# Nanobody variants against a DUF2783 domain-containing protein

A lone phenylalanine stands out on the largely charged and polar helical surface where this nanobody (VHH) meets its target, a DUF2783 domain-containing protein.

Target sequence: MPRATRNLRKTLDAVAENNETAAFDLMRAVEKLSDEVLRQRLLNTIHRLNQDAHELREARDAVERVSVKLA

Starting nanobody: EVQLVESGGGVVQPGRSLRLSCAASGFSVSGWSMHWVRQAPGKGLEWIGNIFSSGNTIYNPSLKSLVTISRDDSTNTLYLQMNSLRAEDTAIYYCARMYMLFPDGARGYWGKGTLVTVSS

The predicted pose of the binder on its target:
Amino acid sequence: MPRATRNLRKTLDAVAENNETAAFDLMRAVEKLSDEVLRQRLLNTIHRLNQDAHELREARDAVERVSVKLA
Amino acid sequence: EVQLVESGGGVVQPGRSLRLSCAASGFSVSGWSMHWVRQAPGKGLEWIGNIFSSGNTIYNPSLKSLVTISRDDSTNTLYLQMNSLRAEDTAIYYCARMYMLFPDGARGYWGKGTLVTVSS
Repeated sequence: MPRATRNLRKTLDAVAENNETAAFDLMRAVEKLSDEVLRQRLLNTIHRLNQDAHELREARDAVERVSVKLA
Repeated sequence: EVQLVESGGGVVQPGRSLRLSCAASGFSVSGWSMHWVRQAPGKGLEWIGNIFSSGNTIYNPSLKSLVTISRDDSTNTLYLQMNSLRAEDTAIYYCARMYMLFPDGARGYWGKGTLVTVSS
């Protein structure tokens, strides 16, 4: 596997992990909020962060499949 | 196809330790965020913790001192070590790939669960 492709896959993994960590931190903050409008906005943000992490990992796997075909 | 199979549950005495296993197939556990979640009788889902692709872990703060999540990449298996078990730890324990909470429920790939009963 080319070094650039391996580095790209590692970057996608790292950003996915960062998104999940941020989502977890926000969930802890949401537990302490009484403002229902703000709570709902943050829950939506948490959802987007987790969905983005999933999509980043799907992209990582897509890069792997393309690299195997071209090699 | 993605499959997750939990094992290691059973009846244990309070104060004992137990290690649960989650055998994965169809994907590599090292490539995904893997989670343990439990559901006590008549209760909702309680997230226990996760392990990232990097090997880093995050735990539910209320359980942090009692649990450890690990994995063995060579056997594609996820583990949950539980110590000092109490009656309130009685639950069905699930492993999951991608644990996401939405207003209408949790989503992801889940195993069938393994029952742990802590009883004298």

All structures here are predictions, and every effect on binding is computed from them rather than measured. Residues are numbered sequentially along each chain, without an antibody numbering scheme.

That phenylalanine, target Phe24, initially rests against binder Trp47 and Ile58. The binder's CDR2 loop covers target Glu17 and Glu20, CDR1 meets Arg57 and Arg60, and CDR3 reaches target Asn50. Each candidate is made from the best design so far, the incumbent, and compared with it.

## CDR1 and CDR2 at the acidic patch

Following F52N, the binder is predicted to bind more weakly. In the incumbent, Phe52 of CDR2 lies against target Glu17 and Glu20, whereas the candidate cannot be placed reliably. Glutamate has a nonpolar stretch behind its charged tip, which a broad ring probably covers better than a short amide does.

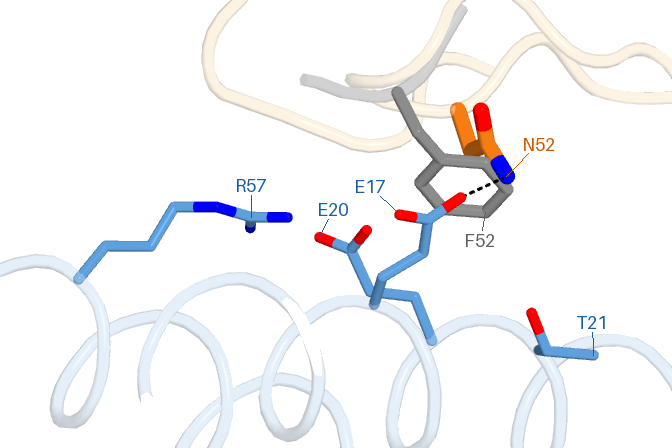
F52N is shown near target Glu17, Glu20, Thr21 and Arg57, with the old side chain gray, the new one orange and target residues blue. The close-ups each come from a single predicted structure, whose polar contacts are dashed; the text follows the consensus of the predictions, so the two can differ.

S33R with N56H is expected to weaken binding. Binder Ser33 only grazes target Glu20 and Arg57, while binder Asn56 hydrogen-bonds to Glu17. The candidate has no dependable pose. Arginine might suit the nearby acid but also brings bulk and positive charge toward Arg57; either mutation could be responsible.

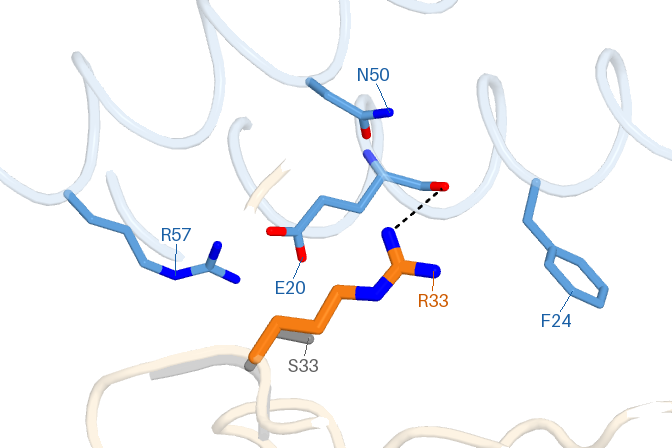
S33R is shown with target Glu20, Phe24, Asn50 and Arg57.

S33N leaves the nanobody an about equally good binder in the prediction. The new amide hydrogen-bonds to target Glu20 and rests against it, and binder Trp32 picks up target His54. These added contacts bring no clear advantage, so the starting design remains the incumbent.

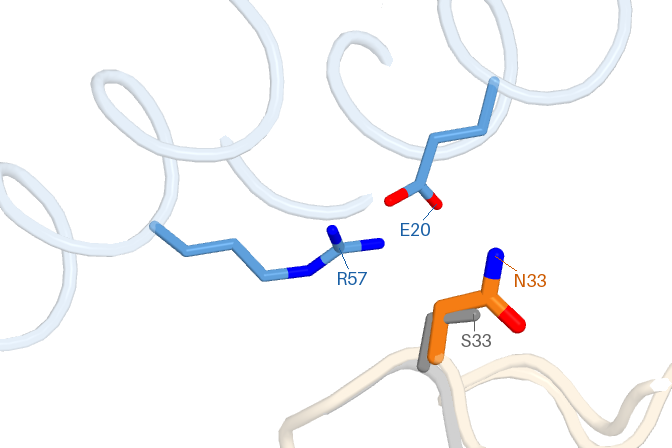
S33N is shown with target Glu20 and Arg57.

Set against the incumbent, the S53R candidate shows inferior predicted binding. Binder Ser53 sits at the fringe of target Arg57 and Arg60. Adding another arginine there plausibly causes crowding or charge repulsion, although the modelled complex is too uncertain to show it.

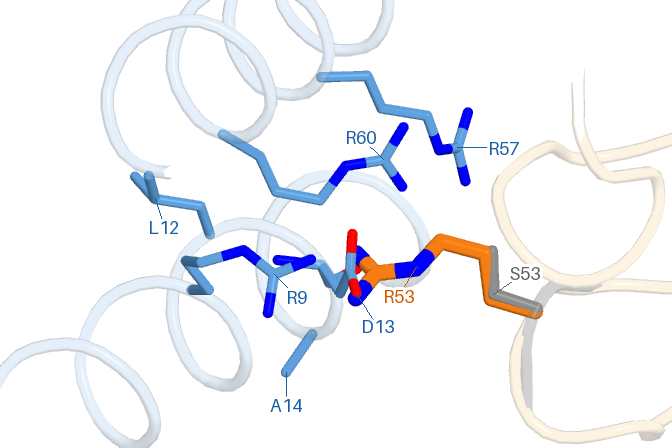
S53R is overlaid on the incumbent's pose near target Arg9, Asp13, Arg57 and Arg60.

## CDR3 and the neighbouring loops

The modelled grip of the G105Y candidate tightens greatly. Neither glycine nor tyrosine at this CDR3 position keeps a steady contact with the target. The differences appear elsewhere: binder Tyr99 now lies against target Glu20 and hydrogen-bonds to Arg57, binder Met100 reaches Met27, and binder Ile58 lets go of Thr21. Replacing a flexible glycine may favor a loop shape that presents Tyr99 and Met100 better. G105Y is carried forward.

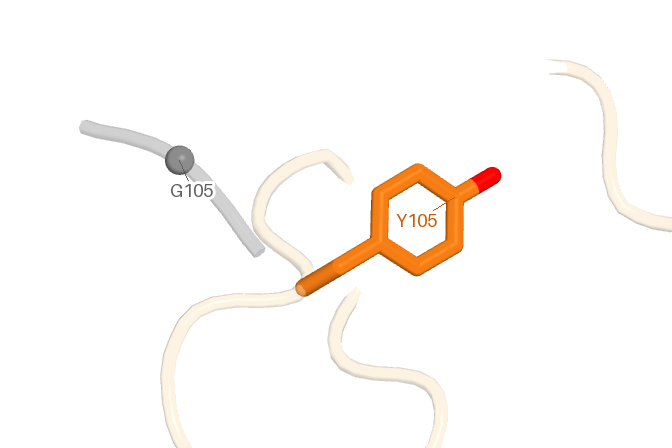
G105Y is shown with the old binder overlaid on the new pose and no target residue near enough to draw.

Following S33F and S53A, the binder is predicted to bind far more weakly. In the new incumbent both serines make hydrogen bonds, Ser33 to target Glu20 and Ser53 to target Asp13. Neither replacement side chain can donate such a bond, and phenylalanine adds considerable bulk. No convincing complex emerges, and the two effects cannot be separated.

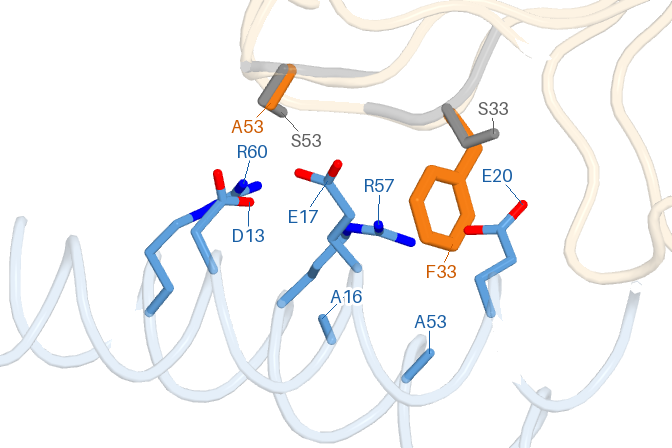
S33F and S53A are overlaid on the incumbent's pose near target Asp13, Glu17, Glu20 and Arg57.

F102S is expected to weaken binding. Binder Phe102 makes a hydrophobic contact with target Met27, while serine finds no lasting partner. The loss spreads along the loop: Leu101 leaves target Asn50, and Tyr99 trades Glu20 and its bond to Arg57 for contact with Gln51. In this incumbent, the ring may help position CDR3.

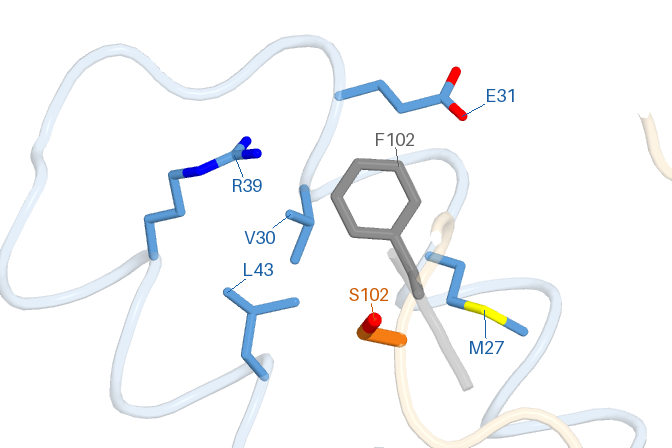
F102S is shown with target Met27, Val30, Glu31, Arg39 and Leu43.

W32Y with S33G leaves the nanobody a much weaker predicted binder. The incumbent's Trp32 lies against target His54 and Arg57, next to the bond from binder Ser33 to Glu20. Tyrosine offers a smaller ring, and glycine removes the hydroxyl and frees the backbone. Either could explain why the candidate lacks a trustworthy pose.

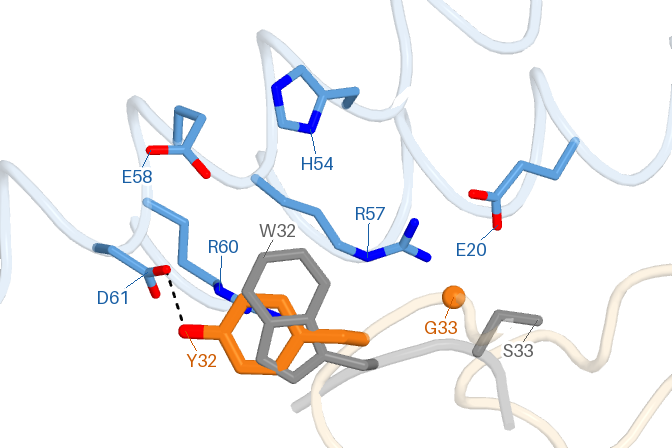
W32Y and S33G are shown near target Glu20, His54, Arg57 and Asp61.

Compared with the incumbent, the candidate carrying Y99F and M100F has far inferior computed binding. Binder Tyr99 touches target Glu20, Asn50, Ala53, His54 and Arg57, hydrogen-bonding to the arginine; Phe99 keeps only His54. Binder Met100 covers Phe24 and Met27 and bonds through its backbone to target Asn50, whereas Phe100 rests on Ile46 and Asn50. Binder Ser33 also loses its bond to Glu20, and Leu101 its contact with target Asn50. The missing hydroxyl, the stiffer side chain at position 100, or both may unseat the loop.

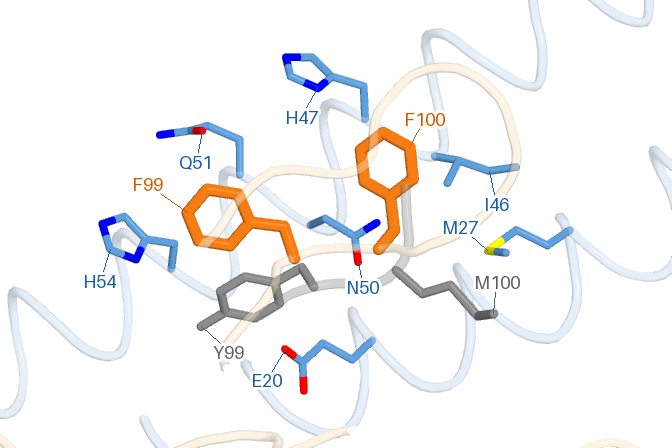
Y99F and M100F are shown near target Glu20, Met27, Ile46, Asn50 and His54.

The predicted grip of the F102T candidate loosens. Threonine only brushes target Met27, where phenylalanine sits snugly. Binder Tyr99 again loses its Glu20 contact and Arg57 bond, and Ser33 no longer bonds to Glu20. As with serine, a small polar residue introduced here by itself seems to leave the loop less well supported.

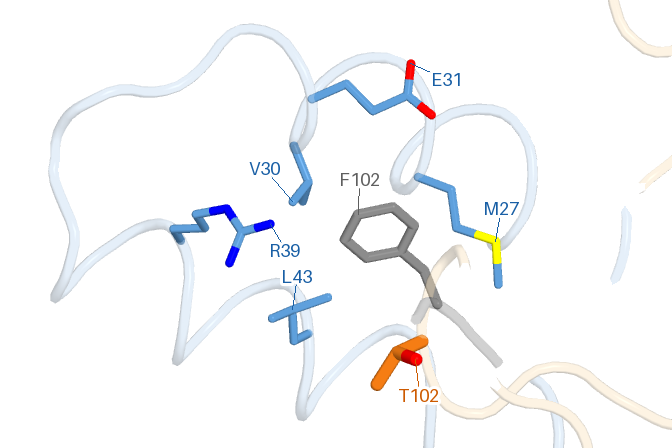
F102T is shown with target Met27, Val30, Glu31, Arg39 and Leu43.

## CDR1 along target Arg57 and Arg60

Following G31S and S33N, the binder is computed to bind more weakly. Position 31 keeps its backbone hydrogen bond to target Arg60, and Asn33 still bonds to Glu20 while also resting on it. In CDR3, however, Tyr99 exchanges its Glu20 contact and Arg57 bond for target Gln51, and Met100 loses Met27. Local bonds can thus survive while another loop's contacts change.

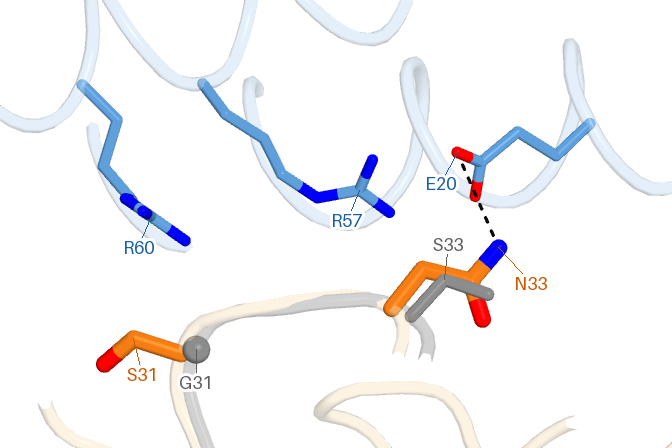
G31S and S33N are shown with target Glu20, Arg57 and Arg60.

W32H with S53W is expected to weaken binding severely. Histidine offers less surface than binder Trp32 presents to target His54 and Arg57, while a bulky tryptophan replaces the serine bonded to target Asp13. Lost packing and new crowding are both plausible, but the candidate's placement is too uncertain to tell.

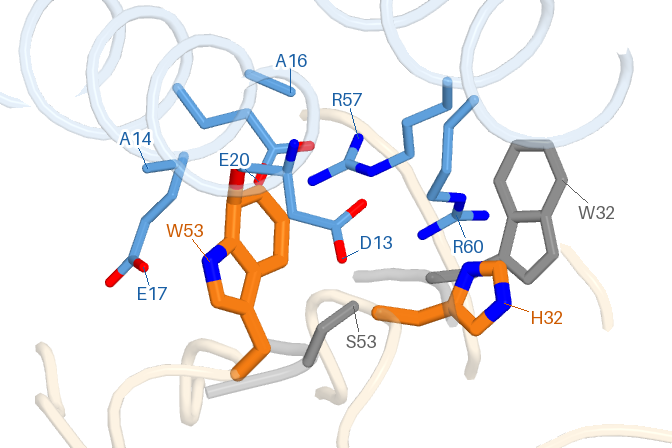
W32H and S53W are shown near target Asp13, Glu17, Arg57 and Arg60.

G31S alone leaves the nanobody a weaker binder in the model. The backbone bond to target Arg60 persists, yet binder Ser33 and Ser53 lose their bonds to Glu20 and Asp13, respectively, and Tyr99 comes off Glu20. Glycine may allow a backbone shape or close approach that a side chain disturbs.

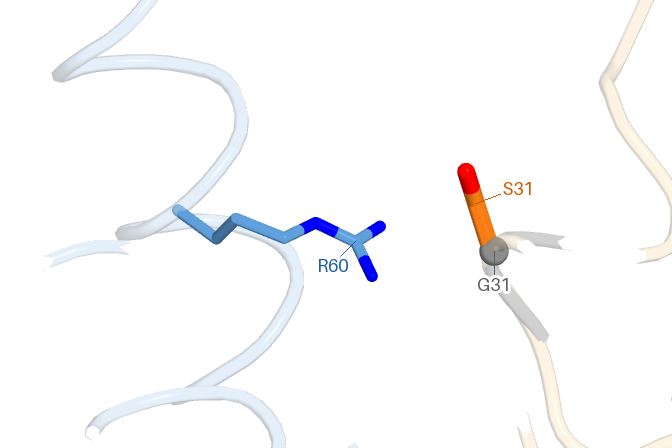
G31S is shown with target Arg60.

Set against the incumbent, the G31Y candidate has inferior predicted binding. Tyrosine keeps the backbone bond and adds packing against target Arg60, but the same Glu20 and Asp13 contacts disappear as with serine. Such different side chains causing the same losses suggests that what matters is the absence of glycine.

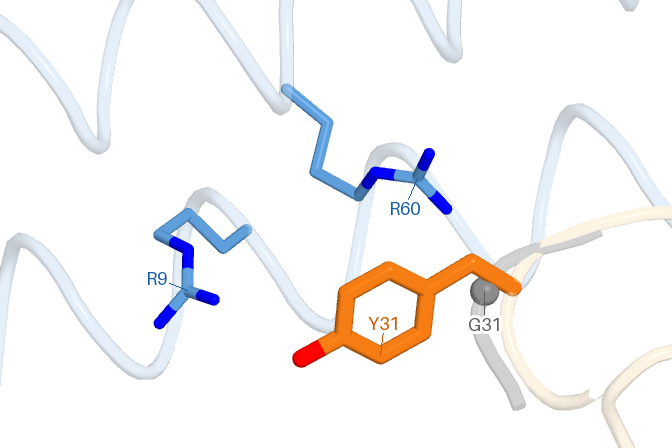
G31Y is shown with target Arg9 and Arg60.

With G31S and W32Y together, the modelled grip loosens. The backbone bond to target Arg60 again survives. Binder Tyr32 hydrogen-bonds to target Asp61 but gives up the tryptophan's packing on His54 and Arg57. Since G31S is unfavorable alone, the tyrosine's share is unclear; its new bond does not rescue the pair.

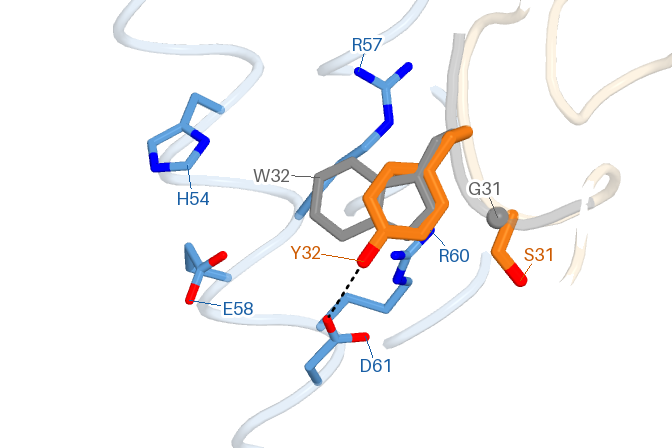
G31S and W32Y are shown near target His54, Arg57, Arg60 and Asp61.

## Around target His47, Asn50 and His54

Following L101D and F102N, the binder is predicted to bind far more strongly. Binder Leu101 simply rests against target His47 and Asn50, whereas Asp101 hydrogen-bonds to both and stays packed against the asparagine. Binder Asn102 has no steady contact, so the phenylalanine's hold on Met27 is gone, as is Met100's backbone bond to target Asn50.

A carboxylate suits these polar hydrogen-bond donors, and the earlier polar replacements at position 102 fare poorly alone. Asp101 is therefore a plausible source of the gain, but no candidate isolates it. Both mutations join G105Y in the incumbent.

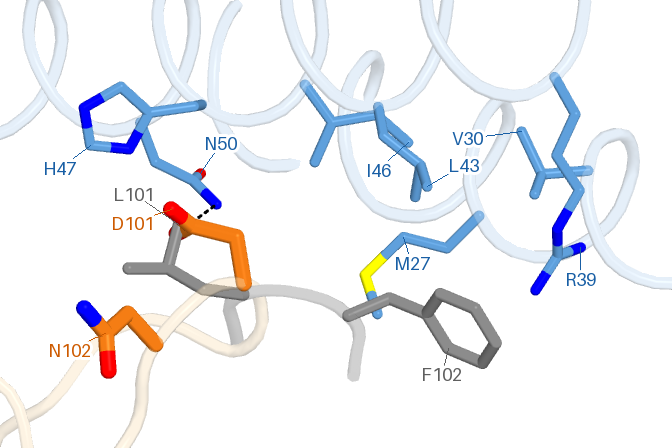
L101D and F102N are shown near target Met27, Leu43, His47 and Asn50.

F52H with R107L is expected to weaken binding greatly. Binder Phe52 covers target Glu17 and Glu20, and Arg107 of CDR3 lies along target His54. With a smaller, more polar ring at one site and a shorter, uncharged chain at the other, no reliable pose is found. The cost could come from either loop.

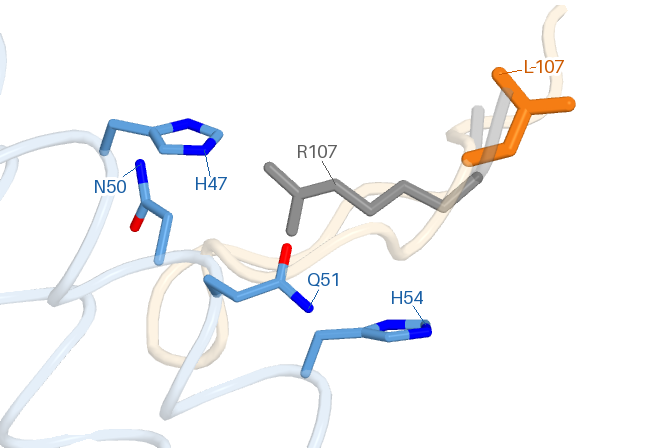
R107L is overlaid on the incumbent's pose with target His47, Asn50, Gln51 and His54.

F52D with Y99L leaves the nanobody a far weaker predicted binder, with no well-defined placement. Aspartate would put negative charge beside target Glu17 and Glu20, where Phe52 sits. Leucine lacks the ring and hydroxyl of binder Tyr99, which here touches target Glu20, Asn50 and His54 and hydrogen-bonds to His54 and Arg57. Both mutations plausibly contribute.

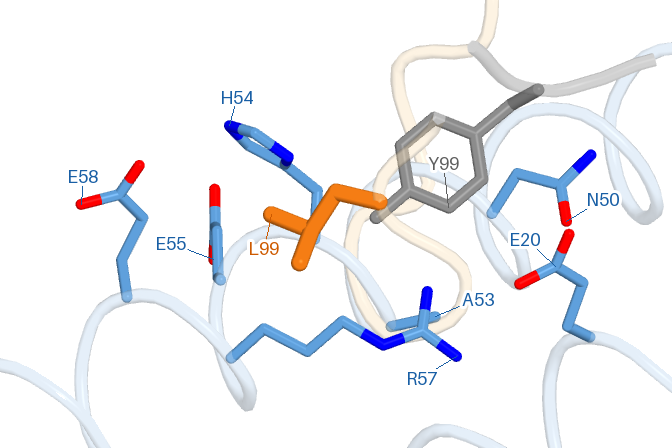
Y99L is overlaid on the incumbent's pose near target Glu20, Asn50, His54 and Arg57.

Compared with the incumbent, the W32E candidate shows inferior computed binding. Glutamate might seem a natural partner for target Arg57, but it ends up close to target Asp61, and the tryptophan's packing on His54 and Arg57 is lost. Repulsion between the acids probably compounds the loss of aromatic surface.

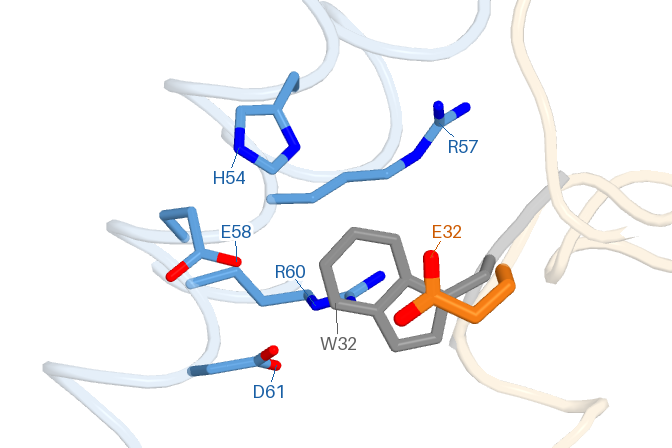
W32E is shown with target His54, Arg57, Glu58, Arg60 and Asp61.

## The interface as a whole

The best-ranked design carries G105Y, L101D and F102N. Its interface is modelled with confidence, and its predicted binding is far better than that of the starting nanobody.

Final sequence: EVQLVESGGGVVQPGRSLRLSCAASGFSVSGWSMHWVRQAPGKGLEWIGNIFSSGNTIYNPSLKSLVTISRDDSTNTLYLQMNSLRAEDTAIYYCARMYMDNPDYARGYWGKGTLVTVSS

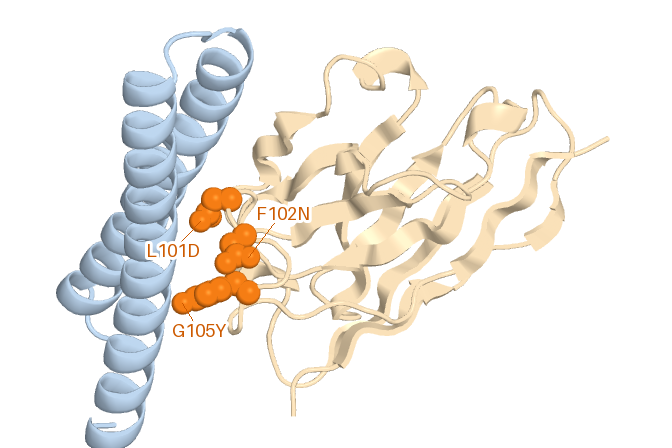
The whole final complex is shown with the target pale blue, the binder pale orange and side chains that differ from the start as orange spheres.

The predictions favor a binder that matches this surface patch by patch. Target Phe24 takes mostly hydrophobic cover from binder Trp47, Ile58 and Met100, along with the binder's own Asn50, and Met100 extends to Met27. Target Glu17 and Glu20 suit an aromatic ring at binder position 52, surrounded by small hydrogen-bond donors at 33, 54 and 56. Along target His54, Arg57 and Arg60, the favored binder residues are glycine at 31, tryptophan at 32 and tyrosine at 99, with Arg107 also against His54. Further along CDR3, the models prefer aspartate at 101 facing target His47 and Asn50, paired with asparagine at 102, and tyrosine at 105, which appears to act indirectly.

The predictions disfavor adding a side chain at binder position 31, an acid at 32, a small polar residue at 52 or arginine at 53, as well as serine or threonine at 102 while 101 remains leucine. Bulky residues at 33 and replacements for Tyr99 are also suspect, though they appear only in paired mutations. Overall, the models favor keeping binder Ser33 and Tyr99 engaged with target Glu20 and Arg57 over gaining a new contact at their expense.